# Side chains at the interface between a minibinder and a bacterial ATPase

The target was a bacterial ATPase, possibly a single domain of it.

Target sequence: MFSIEVSSRSDAAVAAALSRRYAREHGLPARASAEVAVVVSELATNLVRHAGGRGWVELWREPEWLCIRSTDRGPGMADPSRLFSGREEGRPGPLPGESLGEGGAAVRRLSDSVHVANRDGGGLEVVARKRVVHEKRRQA

Starting binder: DLRILSPKEEKDGIAVEAYLKEGGNIYRMDLFLTNSGKITFKFYNETKKEDADPKDVKEFVREVYDHAREKMRVLKALQ

Modelled complex:
Amino acid sequence: MFSIEVSSRSDAAVAAALSRRYAREHGLPARASAEVAVVVSELATNLVRHAGGRGWVELWREPEWLCIRSTDRGPGMADPSRLFSGREEGRPGPLPGESLGEGGAAVRRLSDSVHVANRDGGGLEVVARKRVVHEKRRQA
Amino acid sequence: DLRILSPKEEKDGIAVEAYLKEGGNIYRMDLFLTNSGKITFKFYNETKKEDADPKDVKEFVREVYDHAREKMRVLKALQ
Repeated sequence: MFSIEVSSRSDAAVAAALSRRYAREHGLPARASAEVAVVVSELATNLVRHAGGRGWVELWREPEWLCIRSTDRGPGMADPSRLFSGREEGRPGPLPGESLGEGGAAVRRLSDSVHVANRDGGGLEVVARKRVVHEKRRQA
Repeated sequence: DLRILSPKEEKDGIAVEAYLKEGGNIYRMDLFLTNSGKITFKFYNETKKEDADPKDVKEFVREVYDHAREKMRVLKALQ
């Protein structure tokens, strides 16, 4: 696991670039590694925008997953499930700053799973997981 | 576990503070990357309260340096 603090927009760009490198070094192909960079960019930008410019991005490898976590010490959300939604019937969408907006769609689309929760003690935790595709099937 | 704090911009370069937990010890590094690309660093064993040998943690030095380089590259691209 490696963790980097994100306090500015330039930190978010650094996080994305280093996460791309991390993914390549840990078994992901170039396209999937670029997708990791996009996911990290969106999550890190949210830390800058939402958490008053302070937060952490962490990456680690599990046997079949590359995992990405973002954490902050901001206000959290009344309903964390709304971070990636704004289309619930009969209800207004999330307020500005309560969701990732267009970035949320990208995070959902480029990740195989996404989990959002309020942290004990304050702030929001997002964990995105990307499945690592290992080997091509052999043919007869 | 490797933790790298947000780099600090200085007039002559950038300063990076980082921590590594390994082998029951917590190590701290303070790295400075100059605008001309030179590095200096100090490396402490926080658990034992003494200077640490960089040879014991070569990957730690490399990772912190890579972080500092990328930060400097991004900052220059903004100008």

All structures and binding outcomes described here were computed, and none was measured.

## The binder's helix end, first strand and adjoining loop

Trial 1 made p.Leu78Met near the end of the binder's helix, where leucine only grazed target Ser10. Predicted affinity increased, and the variant became the baseline. Met78 rested against that serine, probably because its longer, flexible side chain could reach a surface that branched leucine fell short of.

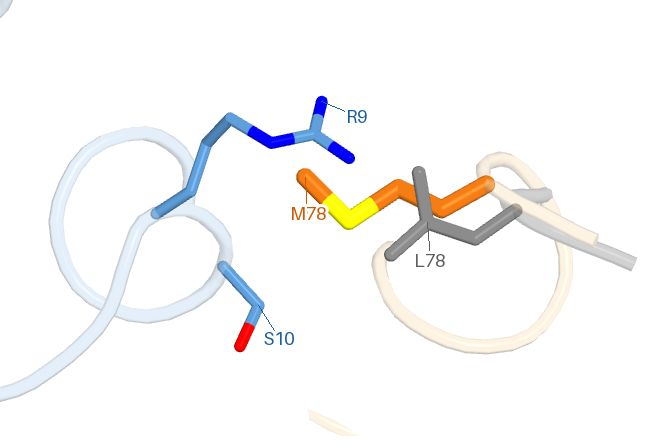
Binder p.Leu78Met with the old binder overlaid on the new pose, showing the old side chain in gray, the new one in orange and target Arg9 and Ser10 in blue. Dashes in these pictures mark polar contacts in a single prediction; the text follows the consensus of the predictions, so the two can differ.

Trial 2 tested p.Leu2Ile in the binder's first strand. Leu2 lay against target Phe2 and shared backbone hydrogen bonds with target Met1 and Ser3. The variant came out far behind in the prediction. The binder sat differently, and Ile2 had no lasting target contact. Branching next to the backbone may have disturbed strand pairing in this particular sequence background.

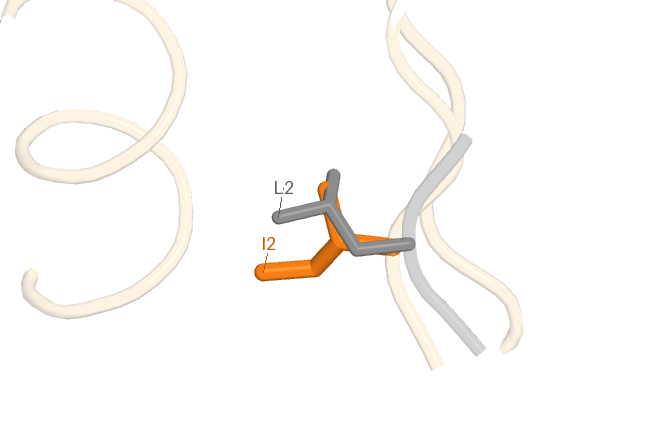
Binder p.Leu2Ile, with the old binder overlaid on the new pose and no target residue near enough to draw.

Trial 3 introduced p.Ser6Thr in the binder loop after that strand. Ser6 touched target Glu5, bonded to it through the backbone and hydrogen-bonded to target Asp11. Predicted affinity decreased sharply, so serine stayed. Thr6 kept those hydrogen bonds and added others to target Glu5 and Ser7, so the contacts did not explain the loss.

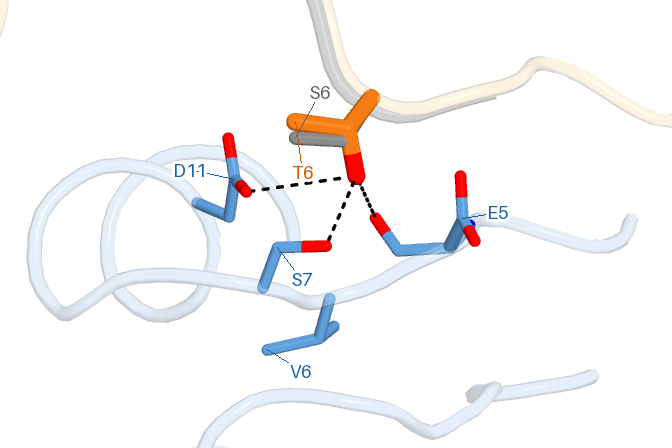
Binder p.Ser6Thr beside target Glu5, Val6, Ser7 and Asp11.

Trial 4 made p.Val74Met in the binder's helix, where valine nestled against target Ser10, Ala13 and Val14. The mutation was expected to hurt and was dropped. Met74 retained target Ala13 and Val14 but lost Ser10. Elsewhere, binder Asp1 gained contact with target Met1, and binder Ser6 a hydrogen bond to target Ser7. Compact valine probably fitted this close approach of the helices better than a long chain did.

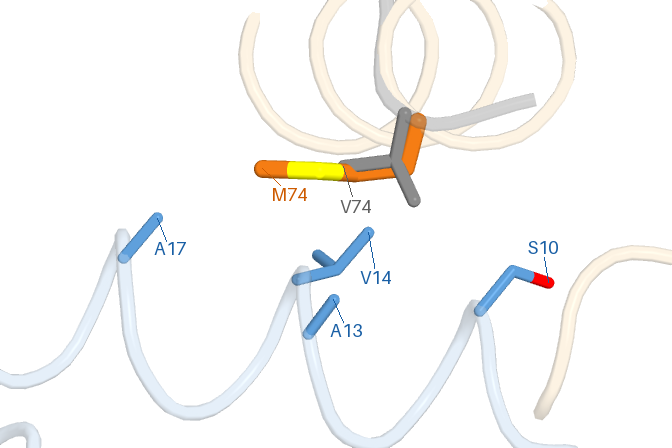
Binder p.Val74Met facing target Ser10, Ala13, Val14 and Ala17.

## The strand and helix together

Trial 5 combined p.Arg3Tyr and p.Glu70Gln. Binder Arg3 touched target Ser3 and Trp56 and formed a salt bridge with target Glu58, while binder Glu70 lay across target Val14, Ala17 and Leu18. The pair came out far behind in the prediction, and neither was kept. The binder could not be placed reliably. Losing the salt bridge was a plausible cause, but the effects of the two mutations could not be separated.

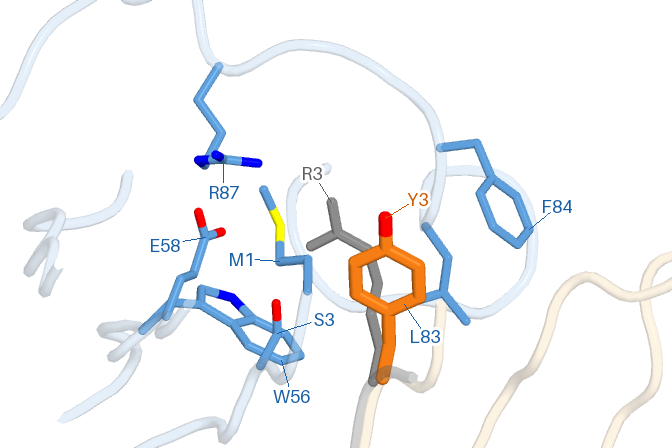
Binder p.Arg3Tyr overlaid on the earlier pose, near target residues including Ser3, Trp56 and Glu58.

Trial 6 paired p.Leu2Ile with p.Glu63Tyr. Binder Leu2 touched target Phe2 and paired with the target strand, while Glu63 in the binder's helix sat near the like charge of target Glu25. Predicted affinity increased, and both mutations entered the baseline. Ile2 preserved leucine's contacts, and Tyr63 leaned on target Phe2 and hydrogen-bonded to target Glu25. Binder Ile4 also reached target Phe2, and binder Asp1 bonded to the backbone of target Met1. Since p.Leu2Ile alone had fared badly, the tyrosine appeared to make the difference, probably by replacing charge repulsion with aromatic packing. It was never tested alongside the original leucine.

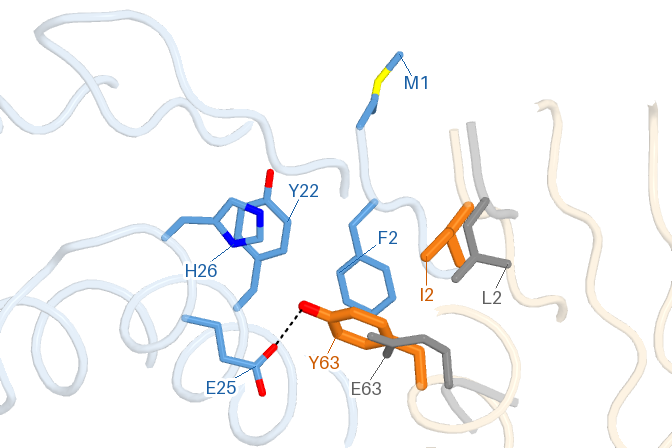
Binder p.Leu2Ile and p.Glu63Tyr with target Met1, Phe2, Tyr22, Glu25 and His26.

## The loop and the ends of the interface

Trial 7 tested p.Pro7Gln in the binder's loop, where proline made only glancing contact with target Asp11. The mutation was expected to hurt badly and was set aside. No dependable bound arrangement emerged. Proline restricts the backbone, so it may have held the neighbouring binder Ser6 in position while touching little itself.

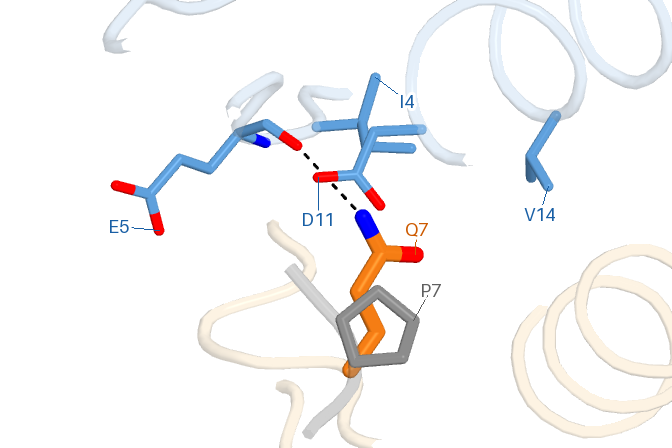
Binder p.Pro7Gln near target Ile4, Glu5, Asp11 and Val14.

Trial 8 made p.Ser6Asn, replacing the binder serine that hydrogen-bonded to target Glu5 and Asp11. Predicted affinity decreased steeply, and the baseline stood. The binder's placement was too uncertain to assign contacts. Asparagine and threonine are both polar but larger than serine, which suggested that size mattered here as well as hydrogen bonding.

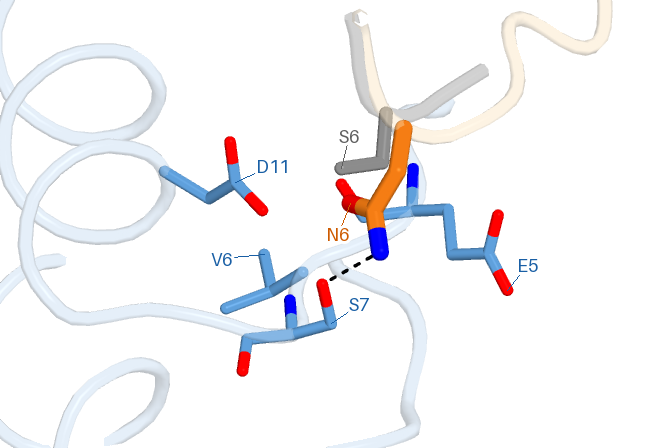
Binder p.Ser6Asn with target Glu5, Val6, Ser7 and Asp11.

Trial 9 introduced p.Met78Arg where the binder's methionine now rested on target Arg9 and Ser10. The variant fell far behind in the prediction, so methionine remained. The complex had no trustworthy geometry. A positive charge beside target Arg9 could have been repelled, a cost that neither leucine nor methionine would pay.

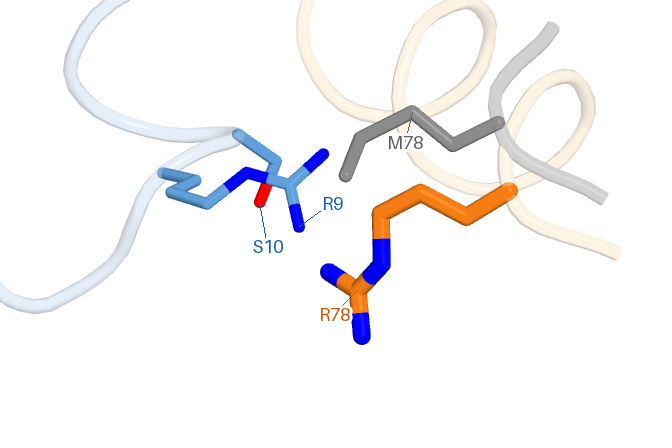
Binder p.Met78Arg overlaid on the earlier pose, beside target Arg9 and Ser10.

Trial 10 tested p.Ile2Asn. Binder Ile2 touched target Phe2 and made backbone hydrogen bonds with target Met1 and Ser3. A large decrease in predicted affinity left the baseline as it was. The binder found no well-defined position, perhaps because a small polar amide was a poor partner for the target's phenyl ring.

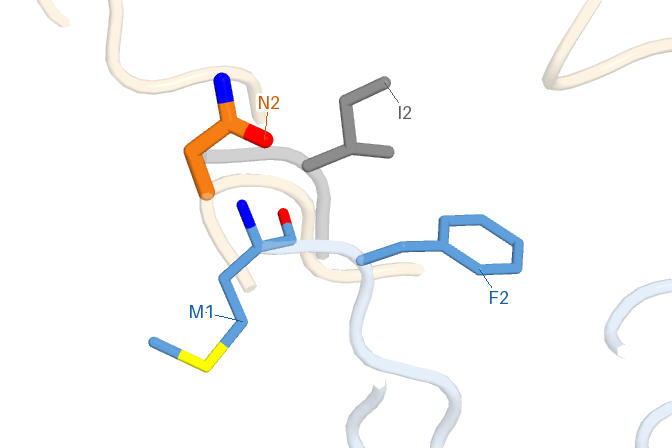
Binder p.Ile2Asn overlaid on the earlier pose, next to target Met1 and Phe2.

## The binder's helix face

Trial 11 made p.Asp66Glu at the binder aspartate that formed a salt bridge with target Arg21 and also lay against it. Predicted affinity was essentially unchanged, and aspartate stayed. Glu66 kept the bridge but came near the negative charge of target Glu25, so the extra length seemed to offer no net benefit.

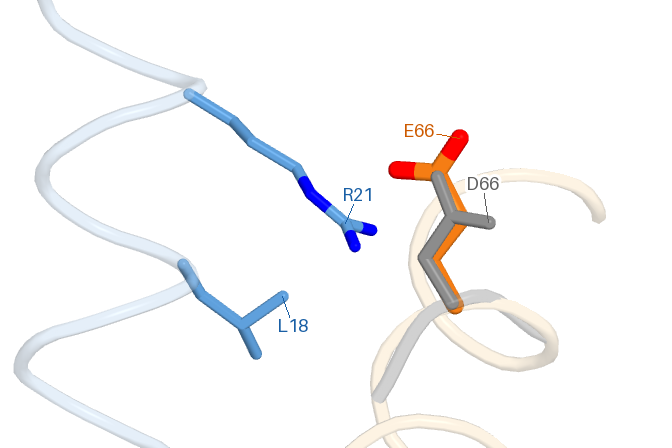
Binder p.Asp66Glu facing target Leu18 and Arg21.

Trial 12 introduced p.Glu70Phe where the binder's glutamate touched target Val14 and Ala17. The variant came out about level in the prediction and was not adopted. Phe70 touched both and reached target Leu18, while binder Val74 lost contact with target Val14. The ring suited this nonpolar patch chemically, but its gain may have been offset by its neighbour's loss.

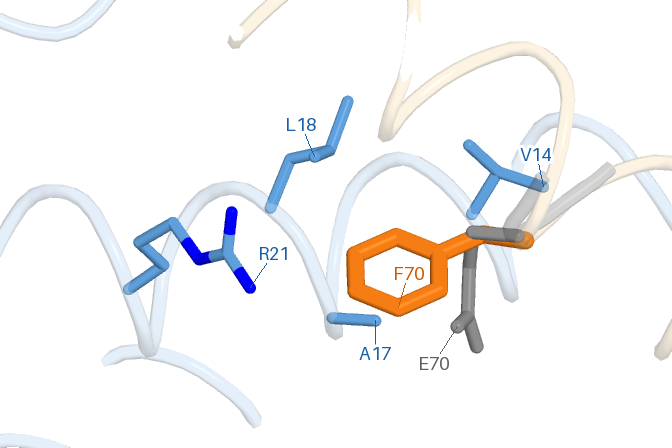
Binder p.Glu70Phe with target Val14, Ala17, Leu18 and Arg21.

Trial 13 tested p.Val74Asn at the binder valine seated against target Ser10, Ala13 and Val14. It was expected to hurt severely, and valine was retained. No reliable pose was obtained. An amide on this largely nonpolar surface would probably shed water without finding enough hydrogen bonds in return.

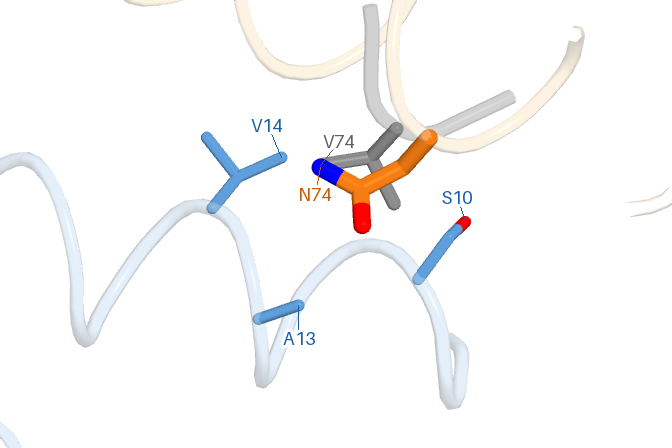
Binder p.Val74Asn opposite target Ser10, Ala13 and Val14.

## Behind the interface and along its edges

Trial 14 made p.Phe43Val in the binder's fifth strand, where phenylalanine had no persistent contact with the target. The variant came out ahead in the prediction and became the baseline. Val43 had no such contact either, and the hydrogen bond from binder Asp1 to the backbone of target Met1 disappeared. The contacts did not account for the gain, although a change in the binder's own packing was possible.

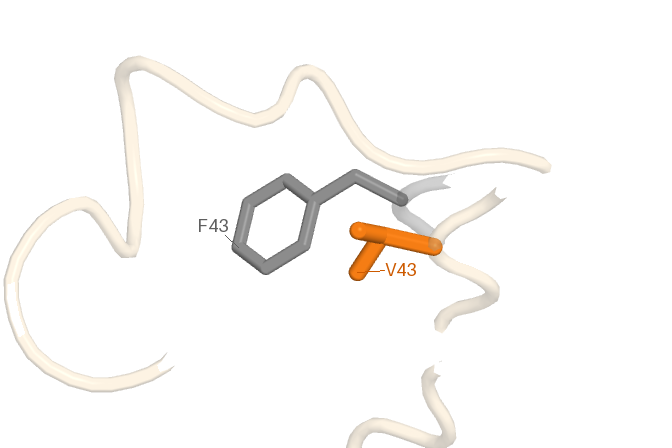
Binder p.Phe43Val, with no target residue close enough to show.

Trial 15 introduced p.Arg3Leu. Binder Arg3 lay against target Trp56 and formed a salt bridge with target Glu58. Predicted affinity decreased greatly, so arginine stayed. Leu3 still touched the tryptophan but could not form the bridge. This pointed to the charge pair as important, consistent with the earlier double mutant that carried tyrosine here.

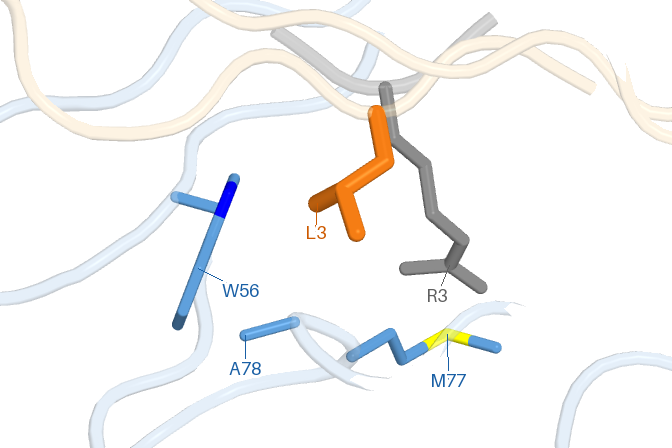
Binder p.Arg3Leu with the old binder overlaid on the new pose, near target Trp56, Met77 and Ala78.

Trial 16 tested p.Pro7Arg at the binder proline that brushed target Asp11. The prediction put it far behind, and it was dropped. The bound position was uncertain despite nearby target acids that might have attracted arginine. As with glutamine, loss of proline's backbone constraint was a reasonable explanation.

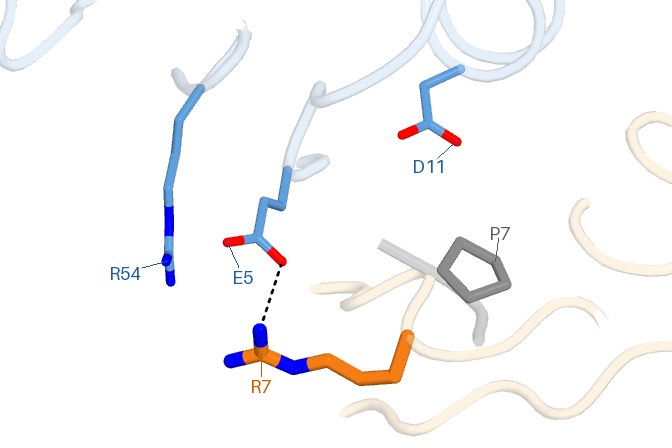
Binder p.Pro7Arg near target Glu5, Asp11 and Arg54.

Trial 17 made p.Asp66Pro, replacing the binder's salt-bridge partner for target Arg21. Predicted affinity held about steady, and the baseline kept aspartate. Pro66 rested against the arginine without a charge pair. Since aspartate, glutamate and proline all fared similarly, that bridge probably contributed little, and the site seemed to tolerate even a residue that often disrupts helices.

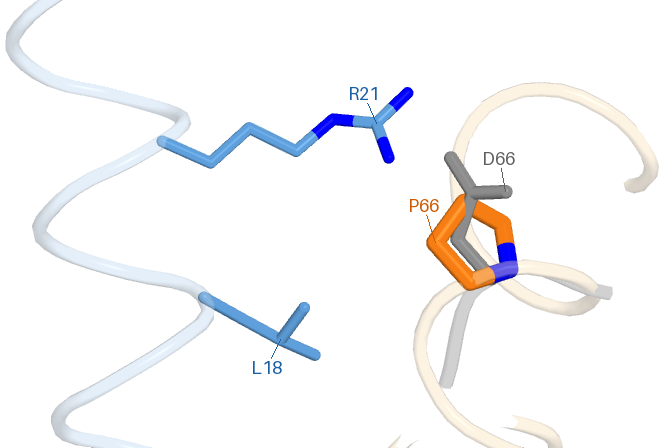
Binder p.Asp66Pro with the old binder overlaid on the new pose, beside target Leu18 and Arg21.

Trial 18 introduced p.Ile2Gln where the binder's isoleucine touched target Phe2 and paired with the backbone of target Met1 and Ser3. The mutation was expected to hurt greatly and was not kept. Gln2 retained the contact with target Phe2 and the bond to Ser3 but lost the bond to Met1, and binder Tyr63 came away from target Phe2. Together with the asparagine result, this suggested that a polar residue here loosened the nonpolar cluster around that ring.

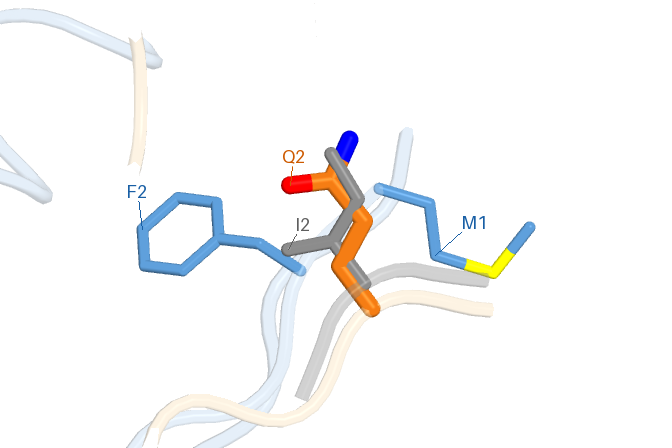
Binder p.Ile2Gln beside target Met1 and Phe2.

## The whole interface

The best design carried p.Leu2Ile, p.Phe43Val, p.Glu63Tyr and p.Leu78Met. It came out far ahead of the starting binder in the prediction, with a confidently modelled interface.

Final binder: DIRILSPKEEKDGIAVEAYLKEGGNIYRMDLFLTNSGKITFKVYNETKKEDADPKDVKEFVRYVYDHAREKMRVLKAMQ

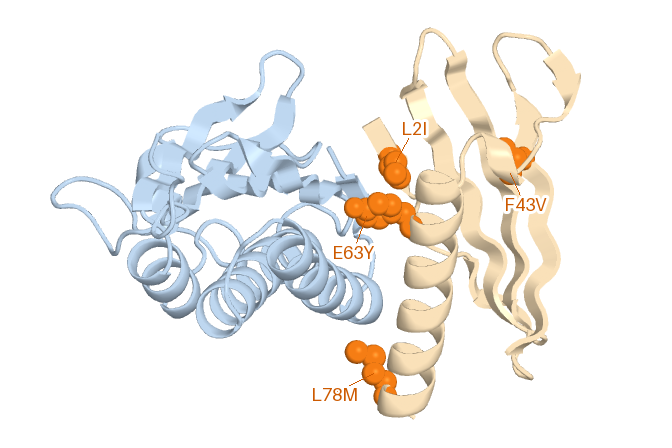
The final complex, with the target in pale blue, the binder in pale orange and the side chains that differ from the start as orange spheres.

The predictions favored a binder strand paired with the backbone of target Met1, Ser3 and Glu5, with binder Ile2, Ile4 and Tyr63 gathered around target Phe2. Binder position 2 did best with a nonpolar side chain, though isoleucine succeeded only alongside Tyr63. In the final model that tyrosine kept its ring contact but not its hydrogen bond to target Glu25, which formed a salt bridge with binder Arg62. Binder position 3 favored arginine, which reached both target Trp56 and Glu58, and the binder's loop favored a small Ser6 near target Asp11, followed by Pro7.

Along the binder's helix, the favored choices were compact Val74 against target Ser10, Ala13 and Val14, and uncharged, flexible Met78 against target Arg9 and Ser10. Binder His67 covered target Ile4, Val14 and Leu18, and binder Lys71 formed a salt bridge with target Asp11, but neither was varied. Binder positions 66 and 70 tolerated the single mutations tried, while valine was preferred at position 43, away from the target.

The predictions argued against amides at binder positions 2 and 74, a long chain at 74, anything larger than serine at 6, and removal of Arg3 or Pro7. They also favored keeping like charges away from target Arg9 at binder position 78 and from target Glu25 at binder position 63.